The target is a bacteriocin immunity protein from Enterococcus, a type of protein that protects a bacterium from its own antimicrobial peptide. The site was a mostly helical surface with a short connecting loop, offering a mixture of charged, polar and hydrophobic side chains.

Target sequence: MSDLKWYAGGAERKKEAMKLIESLMAELPNEAHLEPLRKMLVSYHEELMKEQSAIPYILSRFNIEVSKVLLDHGITLSEKPAEQLKELSRLSNIRYGY

Starting binder, a 125-residue nanobody: EVQLVESGGGLVQAGGSLRLFCAASGFTLSIYLAAWLRQAPGKRREWVAYINNQGDTDYADSVRDRFTISRDNAKNTVSLQMNSLKPEDTAIYFCAAGVFAENPRSRSISFVVHWGQGTQVTVSS

Folding the sequences together gives this model.
């Protein structure tokens, strides 16, 4: 393991974050109560692609908002989507680039 | 820029066929539910077909067995093959990208995040 992706710079974090969102979207069932989570995920996928803000700021906001969406809408995720979301949240814990 | 751009519309005689295309730029279409909707003059917009991010499809009863929606993830496009066209199919056809609707047949607009500008399909008798 010579390449520690979770310590990579903003471009590598962007690519990994977008890949994780894509995988999470593929795992989520098409159920109405998940619509707020799906809306949030596609919004952040677009924001990462556009890169209108620095990647660490986008991921930090994502981490806060996902927690609110899950709580506000009573969303409980099955094991695989829950693990994918944890992995995505870990990307936001990497220190802002210096 | 985020855009959906439709193409393939035109004039066709009843019984004929057309294939509509929708190209997305600035976002990844495959993670959305992609849909075609249509609006005839003086009528409200109605859904026609959708394909979700898992590949499941559904159609309005009026077009079932005549229209086929498909997606090309590599080209970031969705298409609508329209066969056995009728004058009643005359409308502006819109490509849309949405997240989900509990019943797309009854909630044609509320799930949509991105709209195309539309392409005219005219079916002459």
């Amino acid at each position: 393991m010579s390449d520690l992706k979770w310590y990579a710079g903003g471009a590598e974090r962007k690519k990994e974050a977008m890949k994780l969102i894509e995988s999470l979207m593929a795992e989520l069932p098409n159920e109405a109560h998940l619509e707020p989570l799906r809306k949030m995920l596609v919004s952040y996928h677009e924001e990462l692609m556009k890169e209108q803000s620095a990647i660490p700021y986008i991921l930090s906001r994502f981490n806060i908002e996902v927690s609110k969406v899950l709580l506000d809408h009573g969303i409980t995720l099955s094991e695989k989507p829950a693990e994918q979301l944890k992995e995505l949240s870990r990307l936001s814990n990497i220190r802002y680039g210096y | 820029e985020v855009q959906l751009v439709e193409s393939g519309g035109g004039l066709v005689q009843a019984g004929g066929s057309l294939r509509l295309f929708c190209a997305a730029s600035g976002f990844t279409l495959s993670i959305y539910l992609a849909a075609w909707l249509r609006q005839a003059p003086g009528k409200r917009r109605e859904w026609v077909a959708y394909i979700n991010n898992q590949g499941d499809t559904d159609y309005a009863d009026s077009v079932r067995d005549r229209f086929t929606i498909s997606r090309d993830n590599a080209k970031n496009t969705v298409s609508l093959q329209m066969n056995s066209l009728k004058p009643e199919d005359t409308a502006i056809y819109f490509c849309a990208a949405g997240v989900f609707a509990e019943n797309p047949r009854s909630r044609s607009i509320s799930f949509v995040v991105h709209w195309g500008q539309g392409t005219q399909v005219t079916v002459s008798s």

Every structure and outcome here was computed, with no affinity measured. Numbering runs sequentially along each chain, rather than by an antibody scheme. Each design was built on and compared with the best so far, called the reference.

## Design 1: F100N

Carrying F100N, the nanobody was predicted to bind more weakly than the reference. Phe100 in CDR3 had rested against target Asn30, Glu31 and Ala32, and the variant could not be placed reliably. A small amide probably could not replace the ring's broad packing surface.

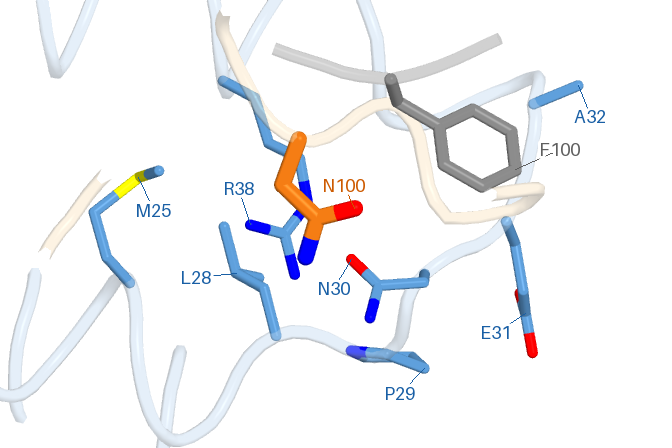
F100N laid onto the reference pose near target Asn30, Glu31 and Ala32, with the old side chain gray, the new one orange and target residues blue. Each close-up shows one of several predicted models, with close polar atoms joined by dashes; the text follows the consensus of the predictions, so the two can differ.

## Design 2: G26P

Taken on its own, G26P appeared to disfavor modelled binding. Gly26 in CDR1 had only grazed target Met49, yet proline left no dependable binding mode. So slight a contact explains little, though proline may have forbidden a backbone shape that glycine allowed.

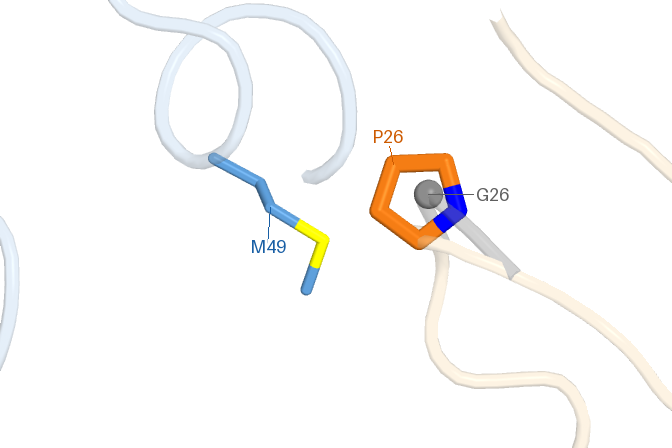
G26P laid onto the reference pose beside target Met49.

## Design 3: N52Q

N52Q, when placed in the reference, shifted predicted binding unfavorably. Asn52 in CDR2 had lightly brushed target Asn30, and with glutamine the complex became uncertain. Since the amide was retained, the extra methylene may have been hard to accommodate.

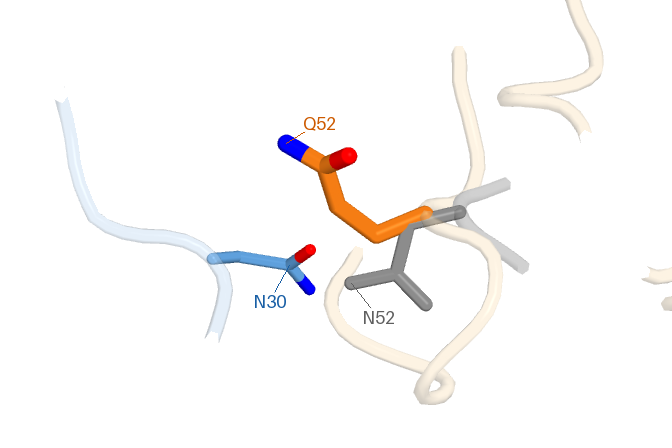
N52Q beside target Asn30.

## Design 4: V99Q

Engineered into the reference, V99Q loosened computed binding. Val99 in CDR3 had nestled against target Arg38, Lys39 and Val42, whereas the variant had no trustworthy placement. Arginine and lysine have hydrocarbon stems beneath their charged tips, so this patch plausibly suited a compact hydrophobe better than a longer, polar residue.

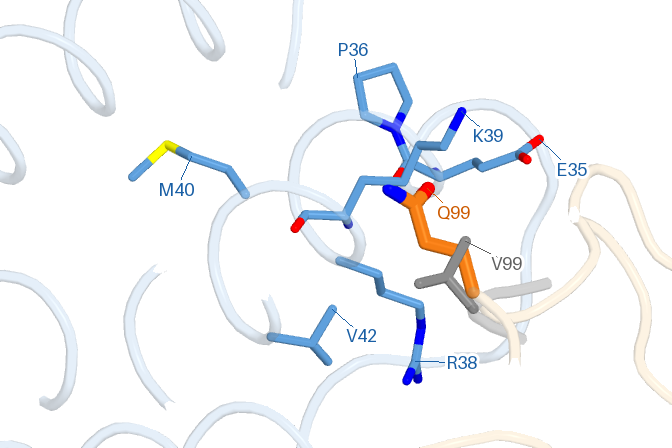
V99Q laid onto the reference pose near target Arg38, Lys39 and Val42.

## Design 5: E102P

The E102P variant was expected to bind far more strongly than the reference. Glu102 in CDR3 had only skimmed target Ala32, and proline made no consistent contact itself. Elsewhere, the backbones of binder Ala101 and Ser110 gained hydrogen bonds to target Asn30 and Lys39, respectively, while binder Gln54 lost one to the backbone of target Leu28.

The benefit was probably indirect: proline may have steadied the loop, and removing a negative charge near target Glu31 and Glu35 may have helped. E102P was carried forward.

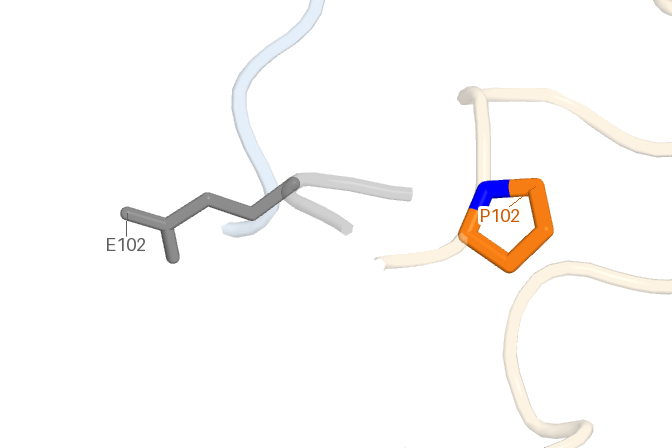
E102P with the old binder laid onto the new pose and no target residue close enough to draw.

## Design 6: F111D

With F111D, the nanobody was a stronger predicted binder than the reference. Phe111 in CDR3 had made only glancing contact with target Glu35, while aspartate formed a salt bridge with target Lys39, apparently outweighing its closeness to the like charge of Glu35.

Binder Asn53 and Gln54 also gained hydrogen bonds to target Asn30, and Gln54 recovered its bond to the target's Leu28 backbone. In exchange, binder Phe100 stopped packing against target Ala32 and Glu35, and binder Ala101 lost its bond to target Asn30. F111D joined E102P in the reference.

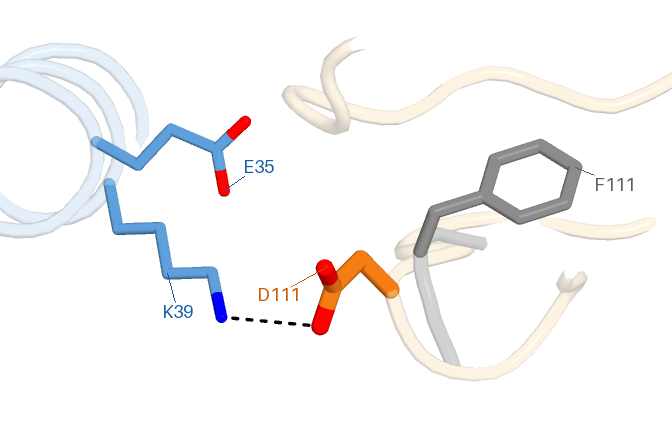
F111D near target Glu35 and Lys39, with the old binder laid onto the new pose.

## Design 7: A101D

By itself, A101D strongly disfavored binding in the prediction. The backbone of Ala101 in CDR3 had hydrogen-bonded to target Glu35, but aspartate merely brushed that residue and target Ala32. CDR1 contacts rearranged, and binder Asn53 and Gln54 both lost their bonds to target Asn30. Repulsion from Glu35, with no compensating salt bridge, was a likely cause.

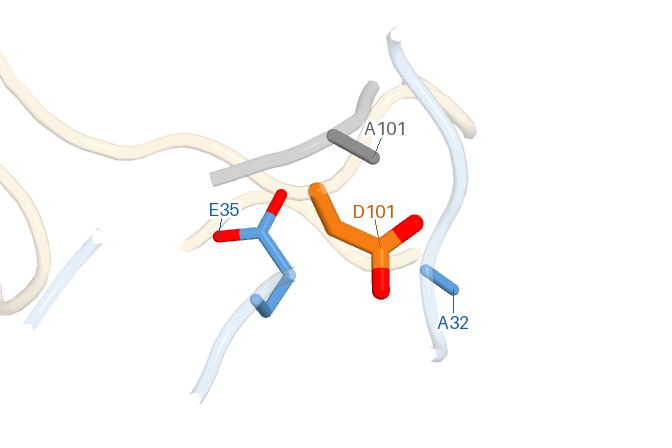
A101D beside target Ala32 and Glu35.

## Design 8: N53D

Placing N53D in the reference shifted computed binding sharply for the worse. Asn53 in CDR2 had hydrogen-bonded to the target's Met25 backbone and Asn30, and the variant gave no convincing complex. Aspartate has almost the same shape but lacks the amide's hydrogen-bond donor, which a backbone carbonyl would need.

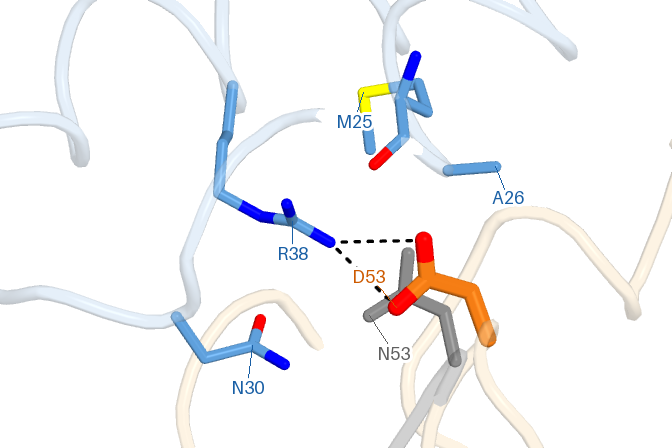
N53D among target Met25, Ala26, Asn30 and Arg38.

## Design 9: V99A

Introduced into the reference, V99A greatly loosened predicted binding. Binder Val99 had been seated against target Lys39 and Val42, and alanine left the binder's position unresolved. Alanine is also nonpolar, so the likely problem was that one methyl group filled too little space.

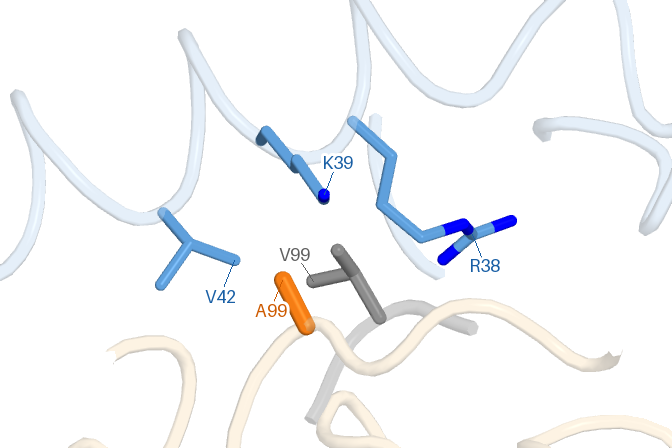
V99A facing target Arg38, Lys39 and Val42.

## Design 10: V99W

The V99W variant was expected to bind far more weakly than the reference. Valine's packing against target Lys39 and Val42 gave way to an unreliable pose. The bulky indole presumably did not fit, which together with the alanine result suggested a narrow size tolerance.

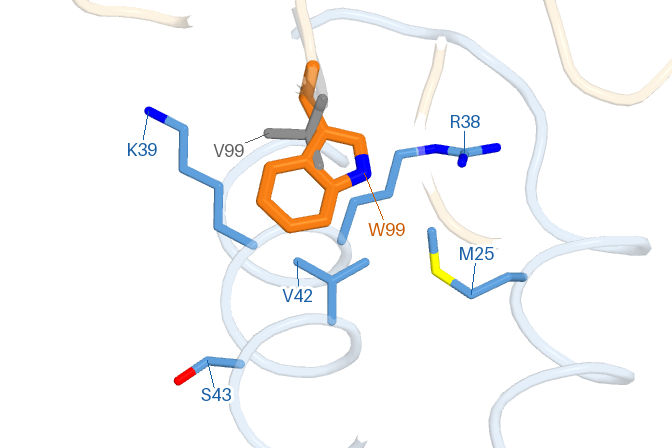
V99W laid onto the reference pose near target Met25, Arg38, Lys39 and Val42.

## Design 11: N53E

Bearing N53E, the nanobody was modelled as a much weaker binder than the reference. Glutamate reached target Arg38 to form a salt bridge, but gave up asparagine's hydrogen bonds to the target's Met25 backbone and Asn30. As with aspartate, losing the donor seems to have been costly, and a new charge pair did not make up for it.

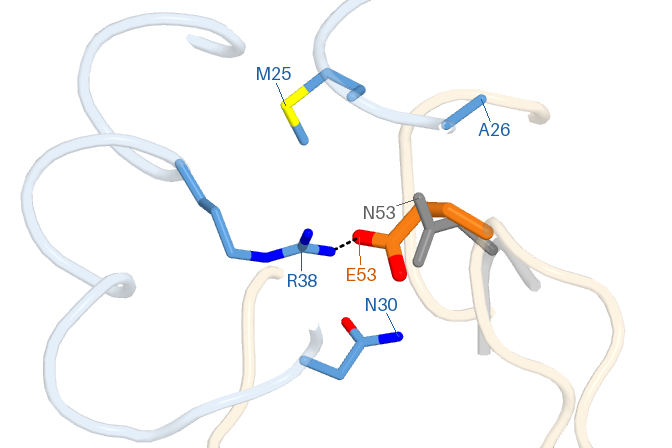
N53E among target Met25, Ala26, Asn30 and Arg38.

## Design 12: L33D

As a single substitution, L33D appeared to favor computed binding. Leu33 in CDR1 had no lasting contact with the target, whereas aspartate formed a salt bridge with target Arg38. Binder Pro102 also settled against target Glu31 and Ala32, while binder Phe27 came away from target Glu46.

Unlike N53E, this engaged the arginine without sacrificing hydrogen bonds, which may explain the difference. L33D was kept alongside E102P and F111D.

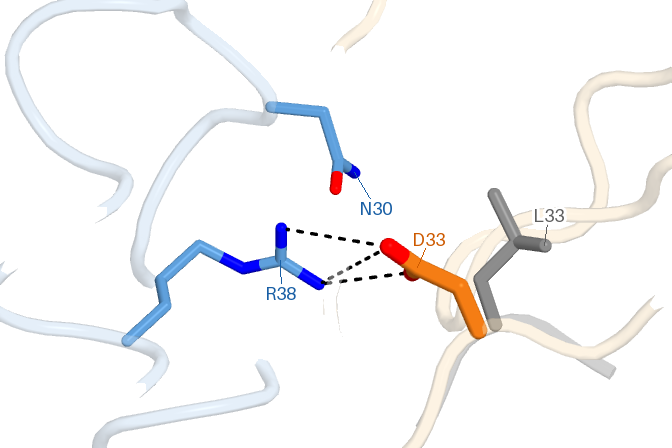
L33D beside target Asn30 and Arg38.

## Design 13: D33Y

D33Y, once in the reference, moved predicted binding a long way in the unfavorable direction. Tyrosine packed against and hydrogen-bonded to target Asn30 and Arg38, but the salt bridge was gone. Binder Ile31 also lost contact with target Val42, as did binder Pro102 with target Glu31 and Ala32. The neutral ring probably disturbed the wider fit as well as removing a useful charge.

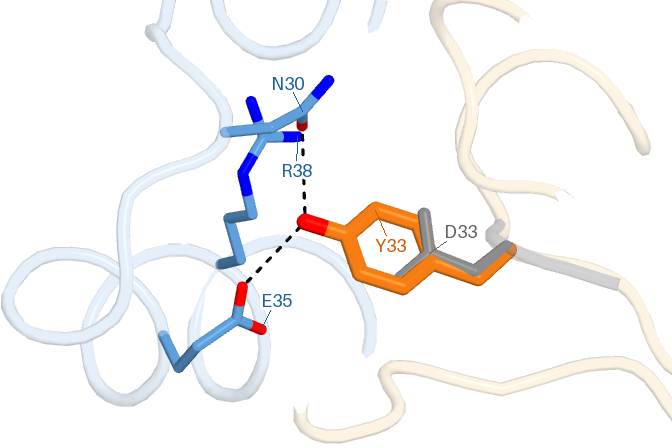
D33Y near target Asn30, Glu35 and Arg38.

## Design 14: V99Y

Built into the reference, V99Y severely weakened modelled binding. Binder Val99 had lain against target Arg38, Lys39 and Val42, and no credible arrangement emerged with tyrosine. Like tryptophan, it was probably too large for the space.

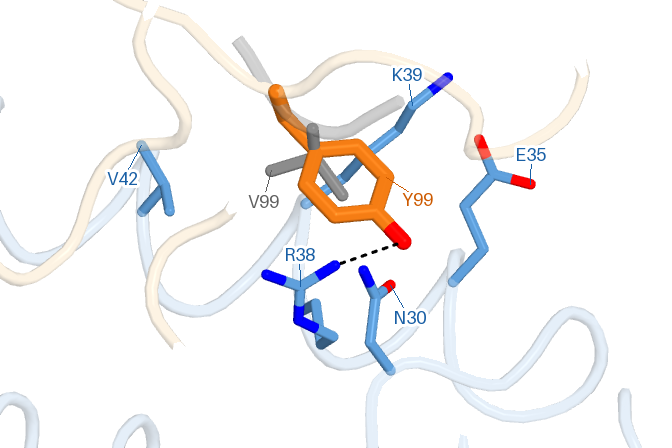
V99Y near target Glu35, Arg38, Lys39 and Val42.

## Design 15: D111W

The D111W variant was predicted to show weaker binding than the reference. Binder Asp111 had held a salt bridge with target Lys39, while tryptophan only grazed that lysine and target Glu35. This echoed the original phenylalanine, suggesting that charge pairing was worth more here than aromatic surface.

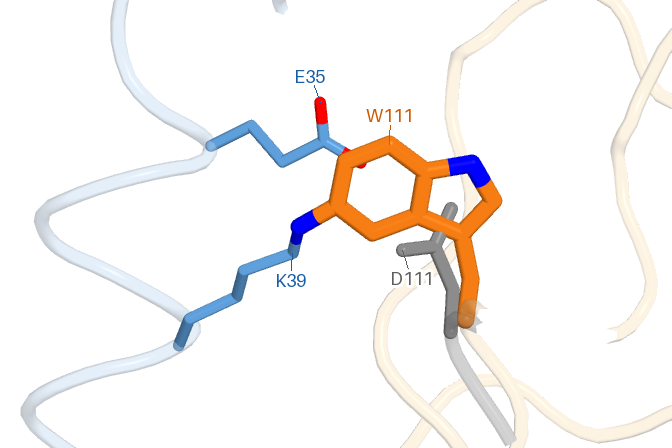
D111W beside target Glu35 and Lys39.

## Design 16: I31K

Carrying I31K, the nanobody was expected to be a far weaker binder than the reference. Ile31 in CDR1 had been tucked among target Glu22, Met25, Val42 and His45, and the variant could not be positioned with confidence. Despite the nearby glutamate, burying a charge against methionine and valine was probably too expensive.

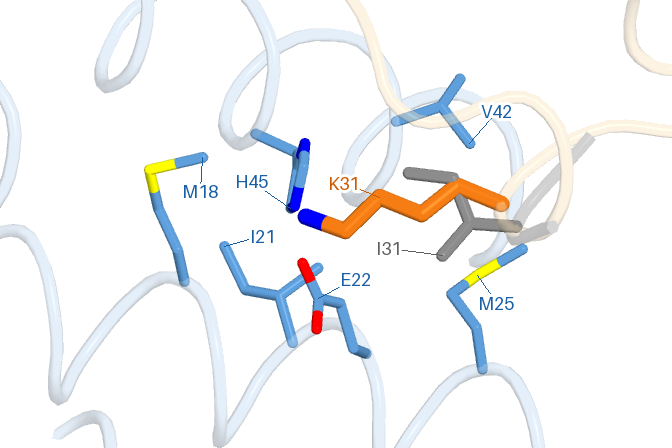
I31K laid onto the reference pose near target Glu22, Met25, Val42 and His45.

## What the predictions favored

The best overall was design 12, L33D/E102P/F111D, which had a confidently modelled interface and far better predicted binding than the start.

Its sequence: EVQLVESGGGLVQAGGSLRLFCAASGFTLSIYDAAWLRQAPGKRREWVAYINNQGDTDYADSVRDRFTISRDNAKNTVSLQMNSLKPEDTAIYFCAAGVFAPNPRSRSISDVVHWGQGTQVTVSS

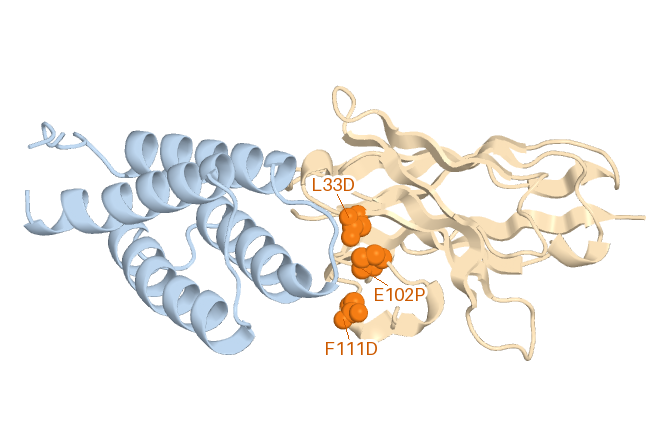
The whole final complex, with the target pale blue, the binder pale orange and the L33D/E102P/F111D side chains as orange spheres.

The predictions favored a hydrophobic center of branched aliphatic side chains, with binder Ile31 and Val99 both meeting target Val42. Around it, they favored aspartates at binder positions 33 and 111, paired with target Arg38 and Lys39, and a neutral amide at binder position 53 to bond with the target's Met25 backbone and Asn30. Binder Tyr32 and His114 hydrogen-bonded to target Glu46, and binder Gln54 to the target loop, though none of these three was varied.

In the binder's loops, Pro102 was preferred, and Gly26, Asn52 and Phe100 each beat the one alternative tried. The binder changes to avoid, by these predictions, were lysine at 31, acids at 53 or 101, aromatics in place of the two salt-bridging aspartates, and smaller, bulkier or more polar replacements for Val99.